Biochemist: The target is a bacterial coiled coil domain-containing protein: MSVKEAFVRQTEEQIEEWQAQLDEFNRKLEEAEAQSKAEIENSIAQMEKTLEQALAMQEQVQKASENAWNDMSSATEKAYEQLKKGWEKALSRYE

The starting minibinder is: MKEEMKEELDKLMDEKRKELKEKLSKLEKEGASVDEVEEALREFKEELKDELKEILKKYGITEEQYASLNGFMKGLIMFQMLMPVMEVEKEEEN

Here is the predicted structure of the unmutated complex.
């Protein structure tokens, strides 16, 4: 349907933007001082992990049947909650 | 302070999820094209991104710190878009 197809097309754009940002972070890593390098490396690792999850989910959306949507809905809520917890934990380091 | 920011973020995410579902449901009923729905998703992405950044800024998160959170934020926005998409698709018979 149009909503599913539009989501897939929009996420393709996001993935391209995501990869461009990883390239920018890698350039920053080459110029960074030692303490900043570790922080930038952690950011790159988190973006790569999240990108892998996004690619996997995009593929599942493309292939999903109606019954798979129920299972996928539960998995999506879990993935969202895990990302939210990681984000909240990272934010607490700056308070 | 952490709890207050978390509450604002949770509230924003709940509101945006409902808003997107309503918008997608309307577009689907109106027979909107893939291009029209994609534009709506792009607008939602940018609005949510801007609103998230404003909350972080309100609580003193710098642009340098914000850059380190980009992976989480992009993931949150993507899954936040996916949940309403799945709800609208589930309401349709295939």
């Amino acid at each position: 349907m149009s909503v599913k197809e539009a989501f897939v097309r929009q996420t393709e754009e996001q993935i391209e933007e995501w990869q461009a940002q990883l390239d920018e972070f890698n350039r920053k890593l080459e110029e960074a001082e030692a303490q900043s390098k570790a922080e930038i490396e952690n950011s790159i690792a988190q973006m790569e992990k999240t990108l892998e999850q996004a690619l996997a989910m995009q593929e599942q959306v493309q292939k999903a049947s109606e019954n798979a949507w129920n299972d996928m809905s539960s998995a999506t809520e879990k993935a969202y909650e895990q990302l939210k917890k990681g984000w909240e934990k990272a934010l607490s380091r700056y308070e | 302070m952490k709890e207050e920011m978390k509450e604002e973020l949770d509230k924003l995410m709940d509101e945006k999820r409902k808003e997107l579902k309503e918008k997608l449901s309307k577009l689907e009923k109106e027979g909107a094209s893939v291009d029209e729905v994609e534009e709506a998703l792009r607008e939602f992405k940018e609005e949510l991104k801007d609103e998230l950044k404003e909350i972080l800024k309100k609580y003193g998160i710098t642009e340098e710190q914000y850059a380190s959170l980009n992976g989480f934020m992009k993931g949150l926005i993507m899954f936040q878009m996916l949940m309403p998409v799945m709800e609208v698709e589930k309401e349709e018979e295939n």

Structural biologist: All structures and binding effects here come from computation, not measurement.

Biochemist: What do the binder replacements Phe72His and Met81Lys do?

Structural biologist: Predicted affinity is far lower, with no reliable binding mode. Binder Phe72 originally rests against target Leu83 and Trp87, and binder Met81 against target Phe7. Polar side chains probably suit these greasy surfaces poorly.

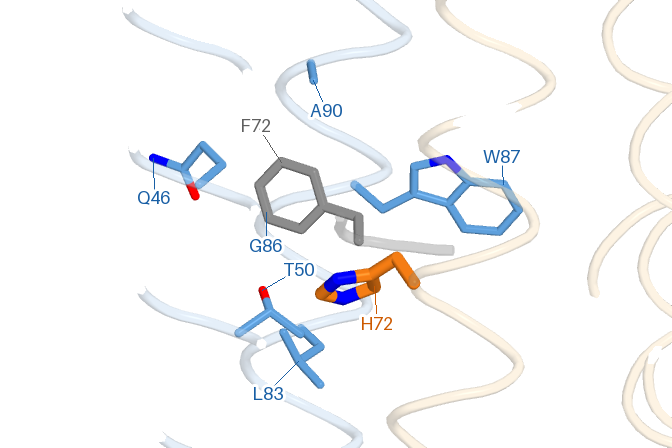
Phe72His overlaid on the earlier pose near target Leu83 and Trp87, with the old side chain gray, the new orange and target residues blue. Dashes in these pictures mark polar contacts in a single prediction; the text follows the consensus of the predictions, so the two can differ.

Biochemist: And Val37Lys with Glu38Gln?

Structural biologist: This variant outperforms the start in silico, and both replacements carry forward. Binder Lys37 keeps valine's contact with target Val3 and hydrogen-bonds to target Ser2. Binder Gln38 gives up a salt bridge to target Arg9 but turns a likely repulsion from target Glu13 into a hydrogen bond. Either replacement could account for the gain.

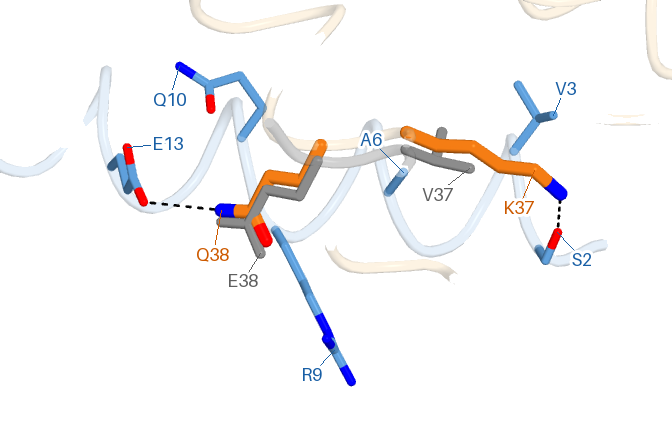
Val37Lys and Glu38Gln beside target Ser2, Val3, Arg9 and Glu13.

Biochemist: What about Ser68Glu and Glu89Asp?

Structural biologist: Predicted affinity is about the same, so neither is kept. Binder Glu68 pairs with target Arg93 but approaches the like-charged target Glu39. The shorter binder Asp89 hydrogen-bonds to target Trp69 instead of the target backbone. These effects may cancel.

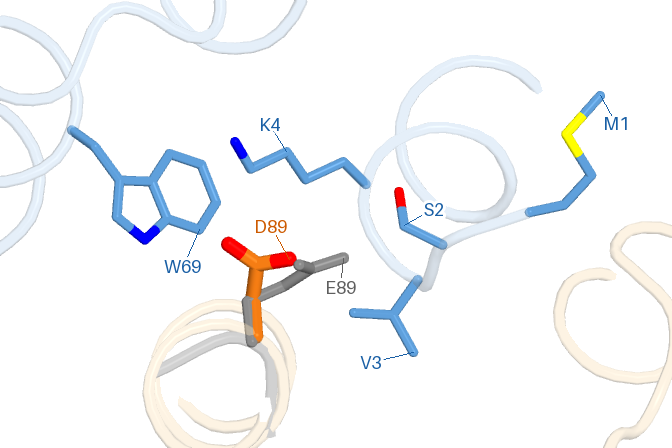
Glu89Asp near target Met1, Lys4 and Trp69.

Biochemist: Met1Ile, Arg42Glu and Lys90Ala?

Structural biologist: That is expected to be a much weaker binder, and its placement is uncertain. Binder Arg42 forms a salt bridge with target Glu13, so reversing its charge plausibly creates repulsion. Disturbing binder Met1, against target Leu91, could also contribute; binder Lys90 has little contact to lose.

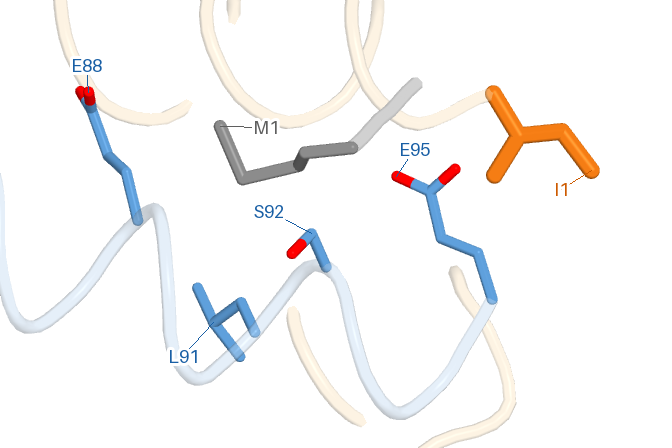
Met1Ile overlaid on the earlier pose near target Leu91 and Glu95.

Biochemist: How do Ala67Met, Lys74Asn and Val85Ala fare?

Structural biologist: The modelled interface improves, making this the best design so far. All three lie in the binder's third helix. Met67 reaches target Phe25 and Ile40, where alanine only grazes Phe25. Asn74 preserves lysine's contacts with target Trp18 and Gln21, while Ala85 meets target Trp69 instead of Val3 and Phe7. Methionine's added nonpolar contact may help, but its effect isn't isolated.

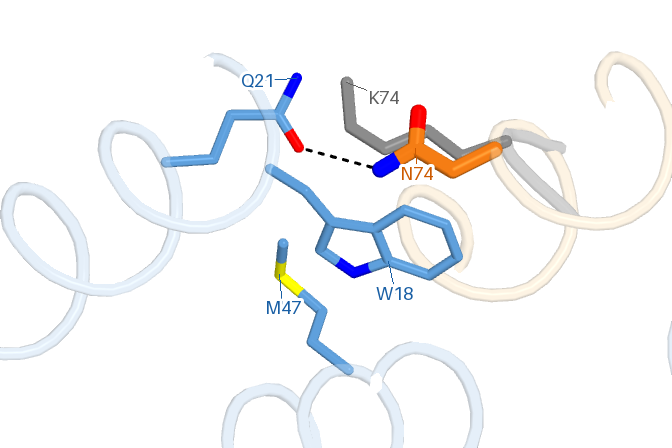
Lys74Asn beside target Trp18, Gln21 and Met47.

Biochemist: What about Met1Ile, Gln38Asn and Ile77His?

Structural biologist: The variant underperforms badly in silico, giving no trustworthy complex. Asparagine may be too short to keep binder Gln38's hydrogen bond to target Glu13. However, Met1Ile recurs here, and binder Ile77, which only brushes target Gln14, also changes, so the cause is unresolved.

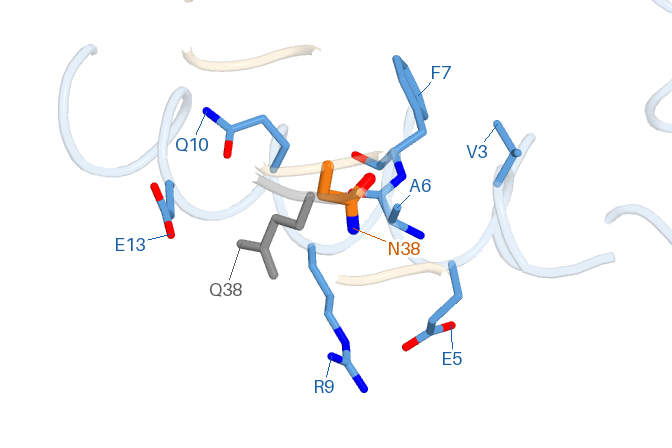
Gln38Asn overlaid on the earlier pose near target Arg9, Gln10 and Glu13.

Biochemist: Lys45Ser, Gln65Ala and Phe79His?

Structural biologist: Predicted affinity falls sharply, and the new contacts can't be assigned. Binder Phe79 normally nestles among target Met57, Tyr80 and Leu83, probably a poor setting for polar histidine. The other replacements remove the side chains that pair with target Glu17 and lean on target Tyr94.

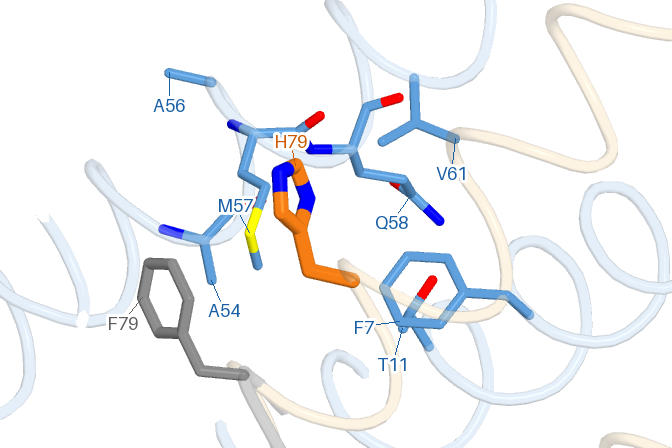
Phe79His overlaid on the earlier pose, with target Phe7, Ala54 and Met57.

Biochemist: What happens with Leu9Phe, Leu82Met and Ala85Gly?

Structural biologist: A far weaker binder is expected, without a dependable pose. Binder Leu82 contacts target Phe7, Met57 and Trp69, where methionine may fit differently. Glycine could loosen the binder's third helix, and phenylalanine could crowd a position that previously just skims target Trp87.

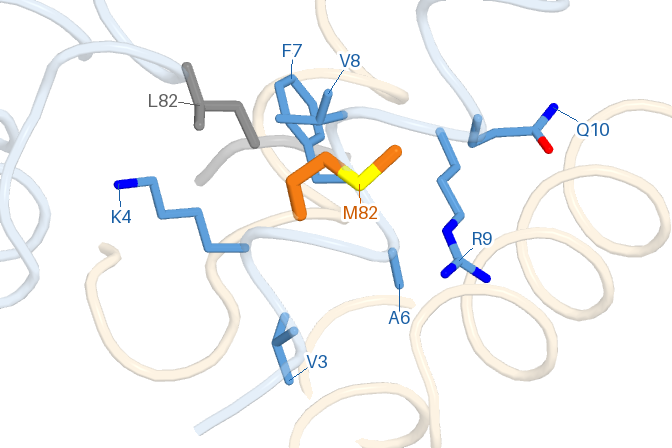
Leu82Met overlaid on the earlier pose, with target Val3, Phe7 and Gln10.

Biochemist: And Gly75Leu alone?

Structural biologist: Predicted affinity is higher, and the replacement is kept. Glycine hardly reaches target Trp18 and Leu83, whereas leucine presses against both, plus target Thr50, Gln53 and Ala54. It probably fills a largely nonpolar hollow and may also steady the binder's helix.

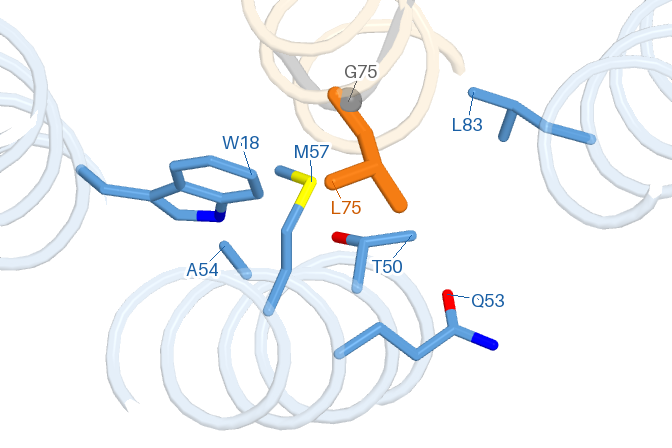
Gly75Leu among target Trp18, Thr50, Gln53, Ala54 and Leu83.

Biochemist: How about Arg42Leu, Leu76Phe and Glu89Leu?

Structural biologist: The modelled interface deteriorates relative to the best design so far. The new leucines retain packing but lose the salt bridge to target Glu13 and the hydrogen bond to target Lys4's backbone. Binder Phe76 trades target Trp87 for Lys84. Salt bridges from the binder's first helix also disappear, so lost polar contacts may contribute.

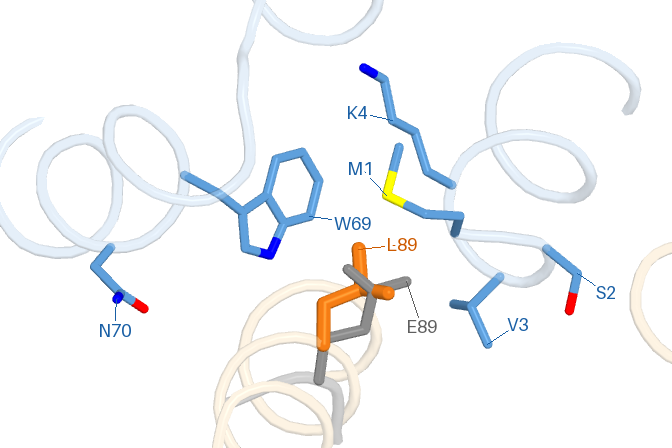
Glu89Leu near target Met1, Val3, Lys4 and Trp69.

Biochemist: Asp35Glu with Glu89Asp?

Structural biologist: Predicted affinity is essentially unchanged, and neither carries forward. Binder position 35 loses its salt bridge to target Arg9, and binder Asp89 again hydrogen-bonds to target Trp69. That bridge seems dispensable here.

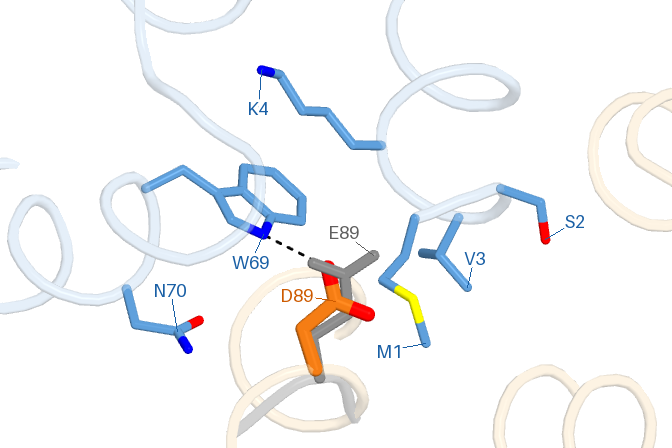
Glu89Asp beside target Lys4, Trp69 and Asn70.

Biochemist: What do Gln65Phe, Leu76Glu and Phe79Leu give?

Structural biologist: Much lower predicted affinity, with no convincing arrangement. Binder Leu76 lies against target Tyr80, Leu83 and Trp87, where burying a charge is probably costly. Shrinking binder Phe79, or changing binder Gln65 beside target Tyr94, may add to that.

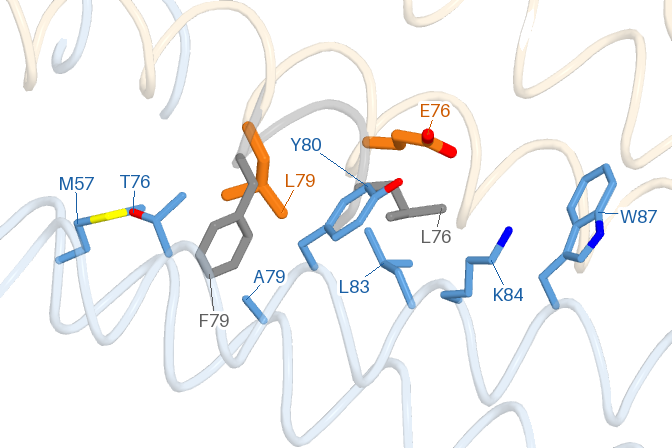
Leu76Glu and Phe79Leu with target Met57, Tyr80, Leu83 and Trp87.

Biochemist: Asn74Ile, Met78Ile and Glu89Asp?

Structural biologist: This variant greatly underperforms in silico and can't be placed reliably. Isoleucine cannot reproduce binder Asn74's hydrogen bond to target Gln21, and may lack binder Met78's flexible reach among target Phe7, Thr11 and Met57. Glu89Asp, tolerated in other combinations, is less suspect.

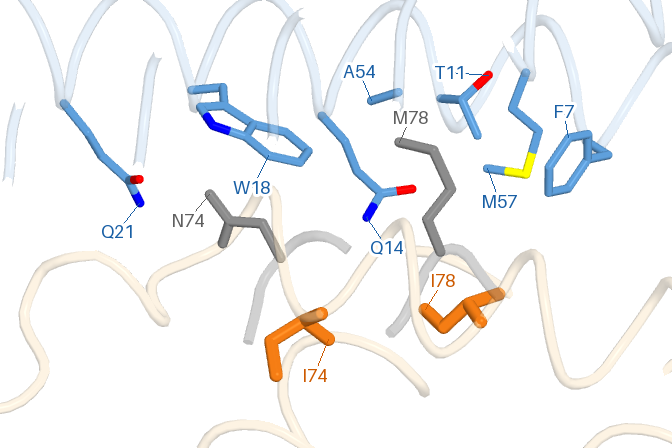
Asn74Ile and Met78Ile overlaid on the earlier pose near target Phe7, Trp18, Gln21 and Met57.

Biochemist: And Gln65His, Asn74Asp and Lys90Arg?

Structural biologist: The modelled interface deteriorates severely. Binder His65 loses a backbone hydrogen bond with target Tyr94, binder Asp74 switches its hydrogen bond from target Gln21 to Trp18, and binder Arg90 gains one to target Asn70. These exchanges don't explain so large a drop, though partly burying aspartate's charge might.

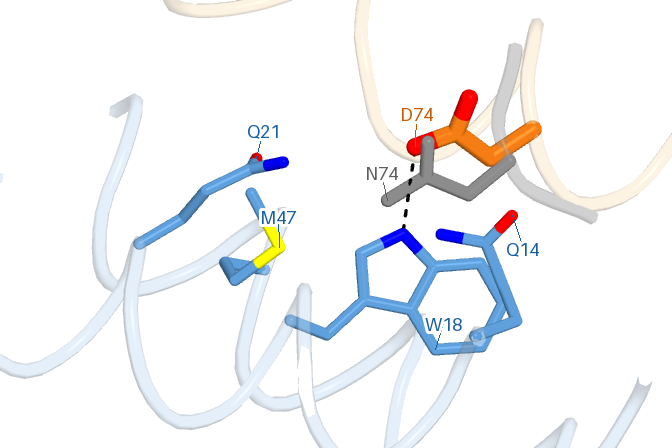
Asn74Asp near target Gln14, Trp18 and Gln21.

Biochemist: What does Lys2Leu do by itself?

Structural biologist: It lowers predicted affinity. The lysine has no lasting contact, while leucine settles against target Leu91, Ser92 and Glu95. But binder Met1 loses its hold on target Glu88, Leu91 and Glu95, so the new packing apparently displaces something more useful.

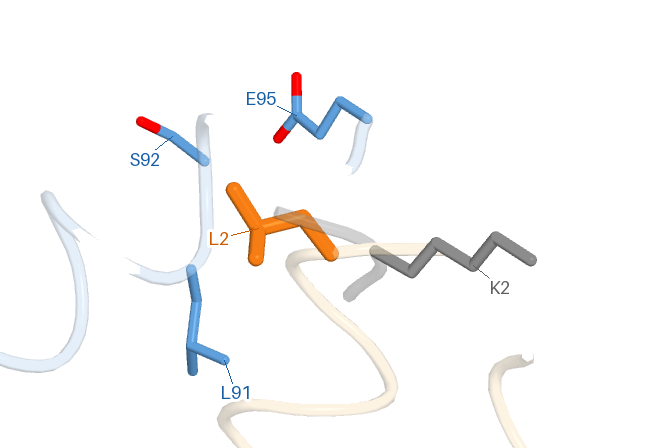
Lys2Leu beside target Leu91, Ser92 and Glu95.

Biochemist: Leu41Asp, Gln65Phe and Met86Val?

Structural biologist: Expected binding is far weaker, with no clear docking position. Aspartate puts a charge where binder Leu41 covers target Ala6 and Phe7. Valine may not span binder Met86's site by target Trp69 and Met72, and the share due to Gln65Phe is unknown.

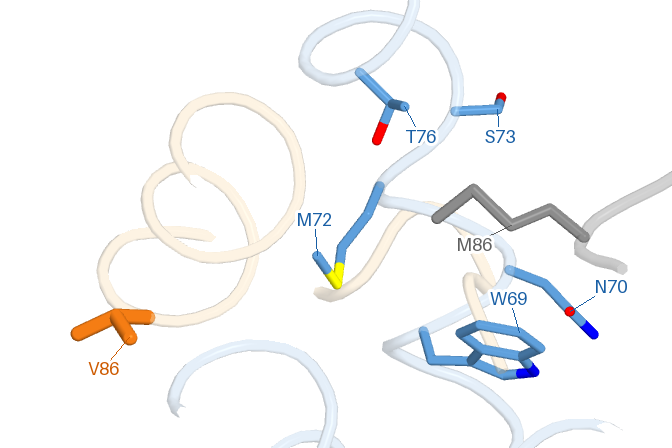
Met86Val overlaid on the earlier pose near target Trp69, Met72 and Thr76.

Biochemist: And Leu41Glu alone?

Structural biologist: Predicted affinity is far lower, again without a credible complex. This isolates binder position 41, suggesting that its site on target Ala6, Phe7 and Gln10 prefers a nonpolar side chain to an acid.

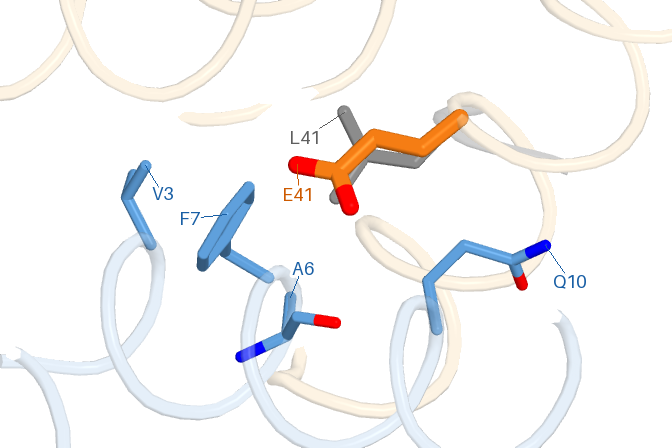
Leu41Glu overlaid on the earlier pose near target Ala6, Phe7 and Gln10.

Biochemist: Which design is best overall?

Structural biologist: The one combining Val37Lys, Glu38Gln, Ala67Met, Lys74Asn, Gly75Leu and Val85Ala, which far outperforms the start in silico: MKEEMKEELDKLMDEKRKELKEKLSKLEKEGASVDEKQEALREFKEELKDELKEILKKYGITEEQYMSLNGFMNLLIMFQMLMPAMEVEKEEEN

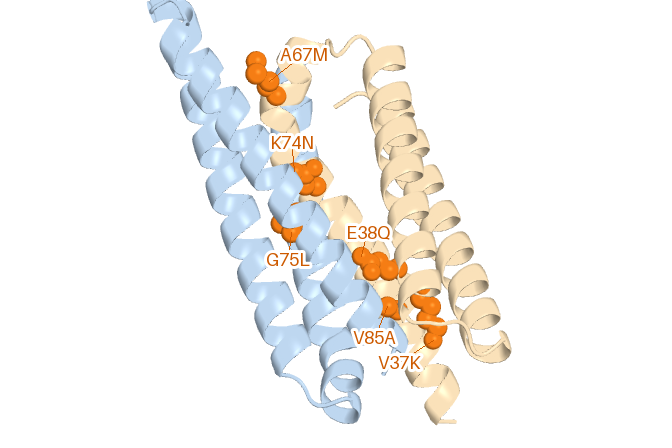
The whole final complex, with the target pale blue, the binder pale orange and side chains differing from the start as orange spheres.

Biochemist: So what does this target want from a binder?

Structural biologist: The predictions favor a nonpolar face on the binder's third helix: aromatic Phe72 and Phe79, with Leu75, Leu76, Met78, Leu82 and Met86. These cover target Phe7, Trp18, Met57, Trp69, Tyr80, Leu83 and Trp87. The clearest evidence is for leucine at binder position 75 and, on the second helix, position 41; the rest comes from contacts and combined replacements.

Around that core, they favor methionine at binder position 67, hydrogen-bonding side chains at 37, 38, 74 and 89, and positive charges at 42 and 45 facing target Glu13 and Glu17. They argue against an acid at binder position 41 and, less certainly, acids at 42, 74 or 76, histidine in place of the core phenylalanines, and new packing that displaces binder Met1.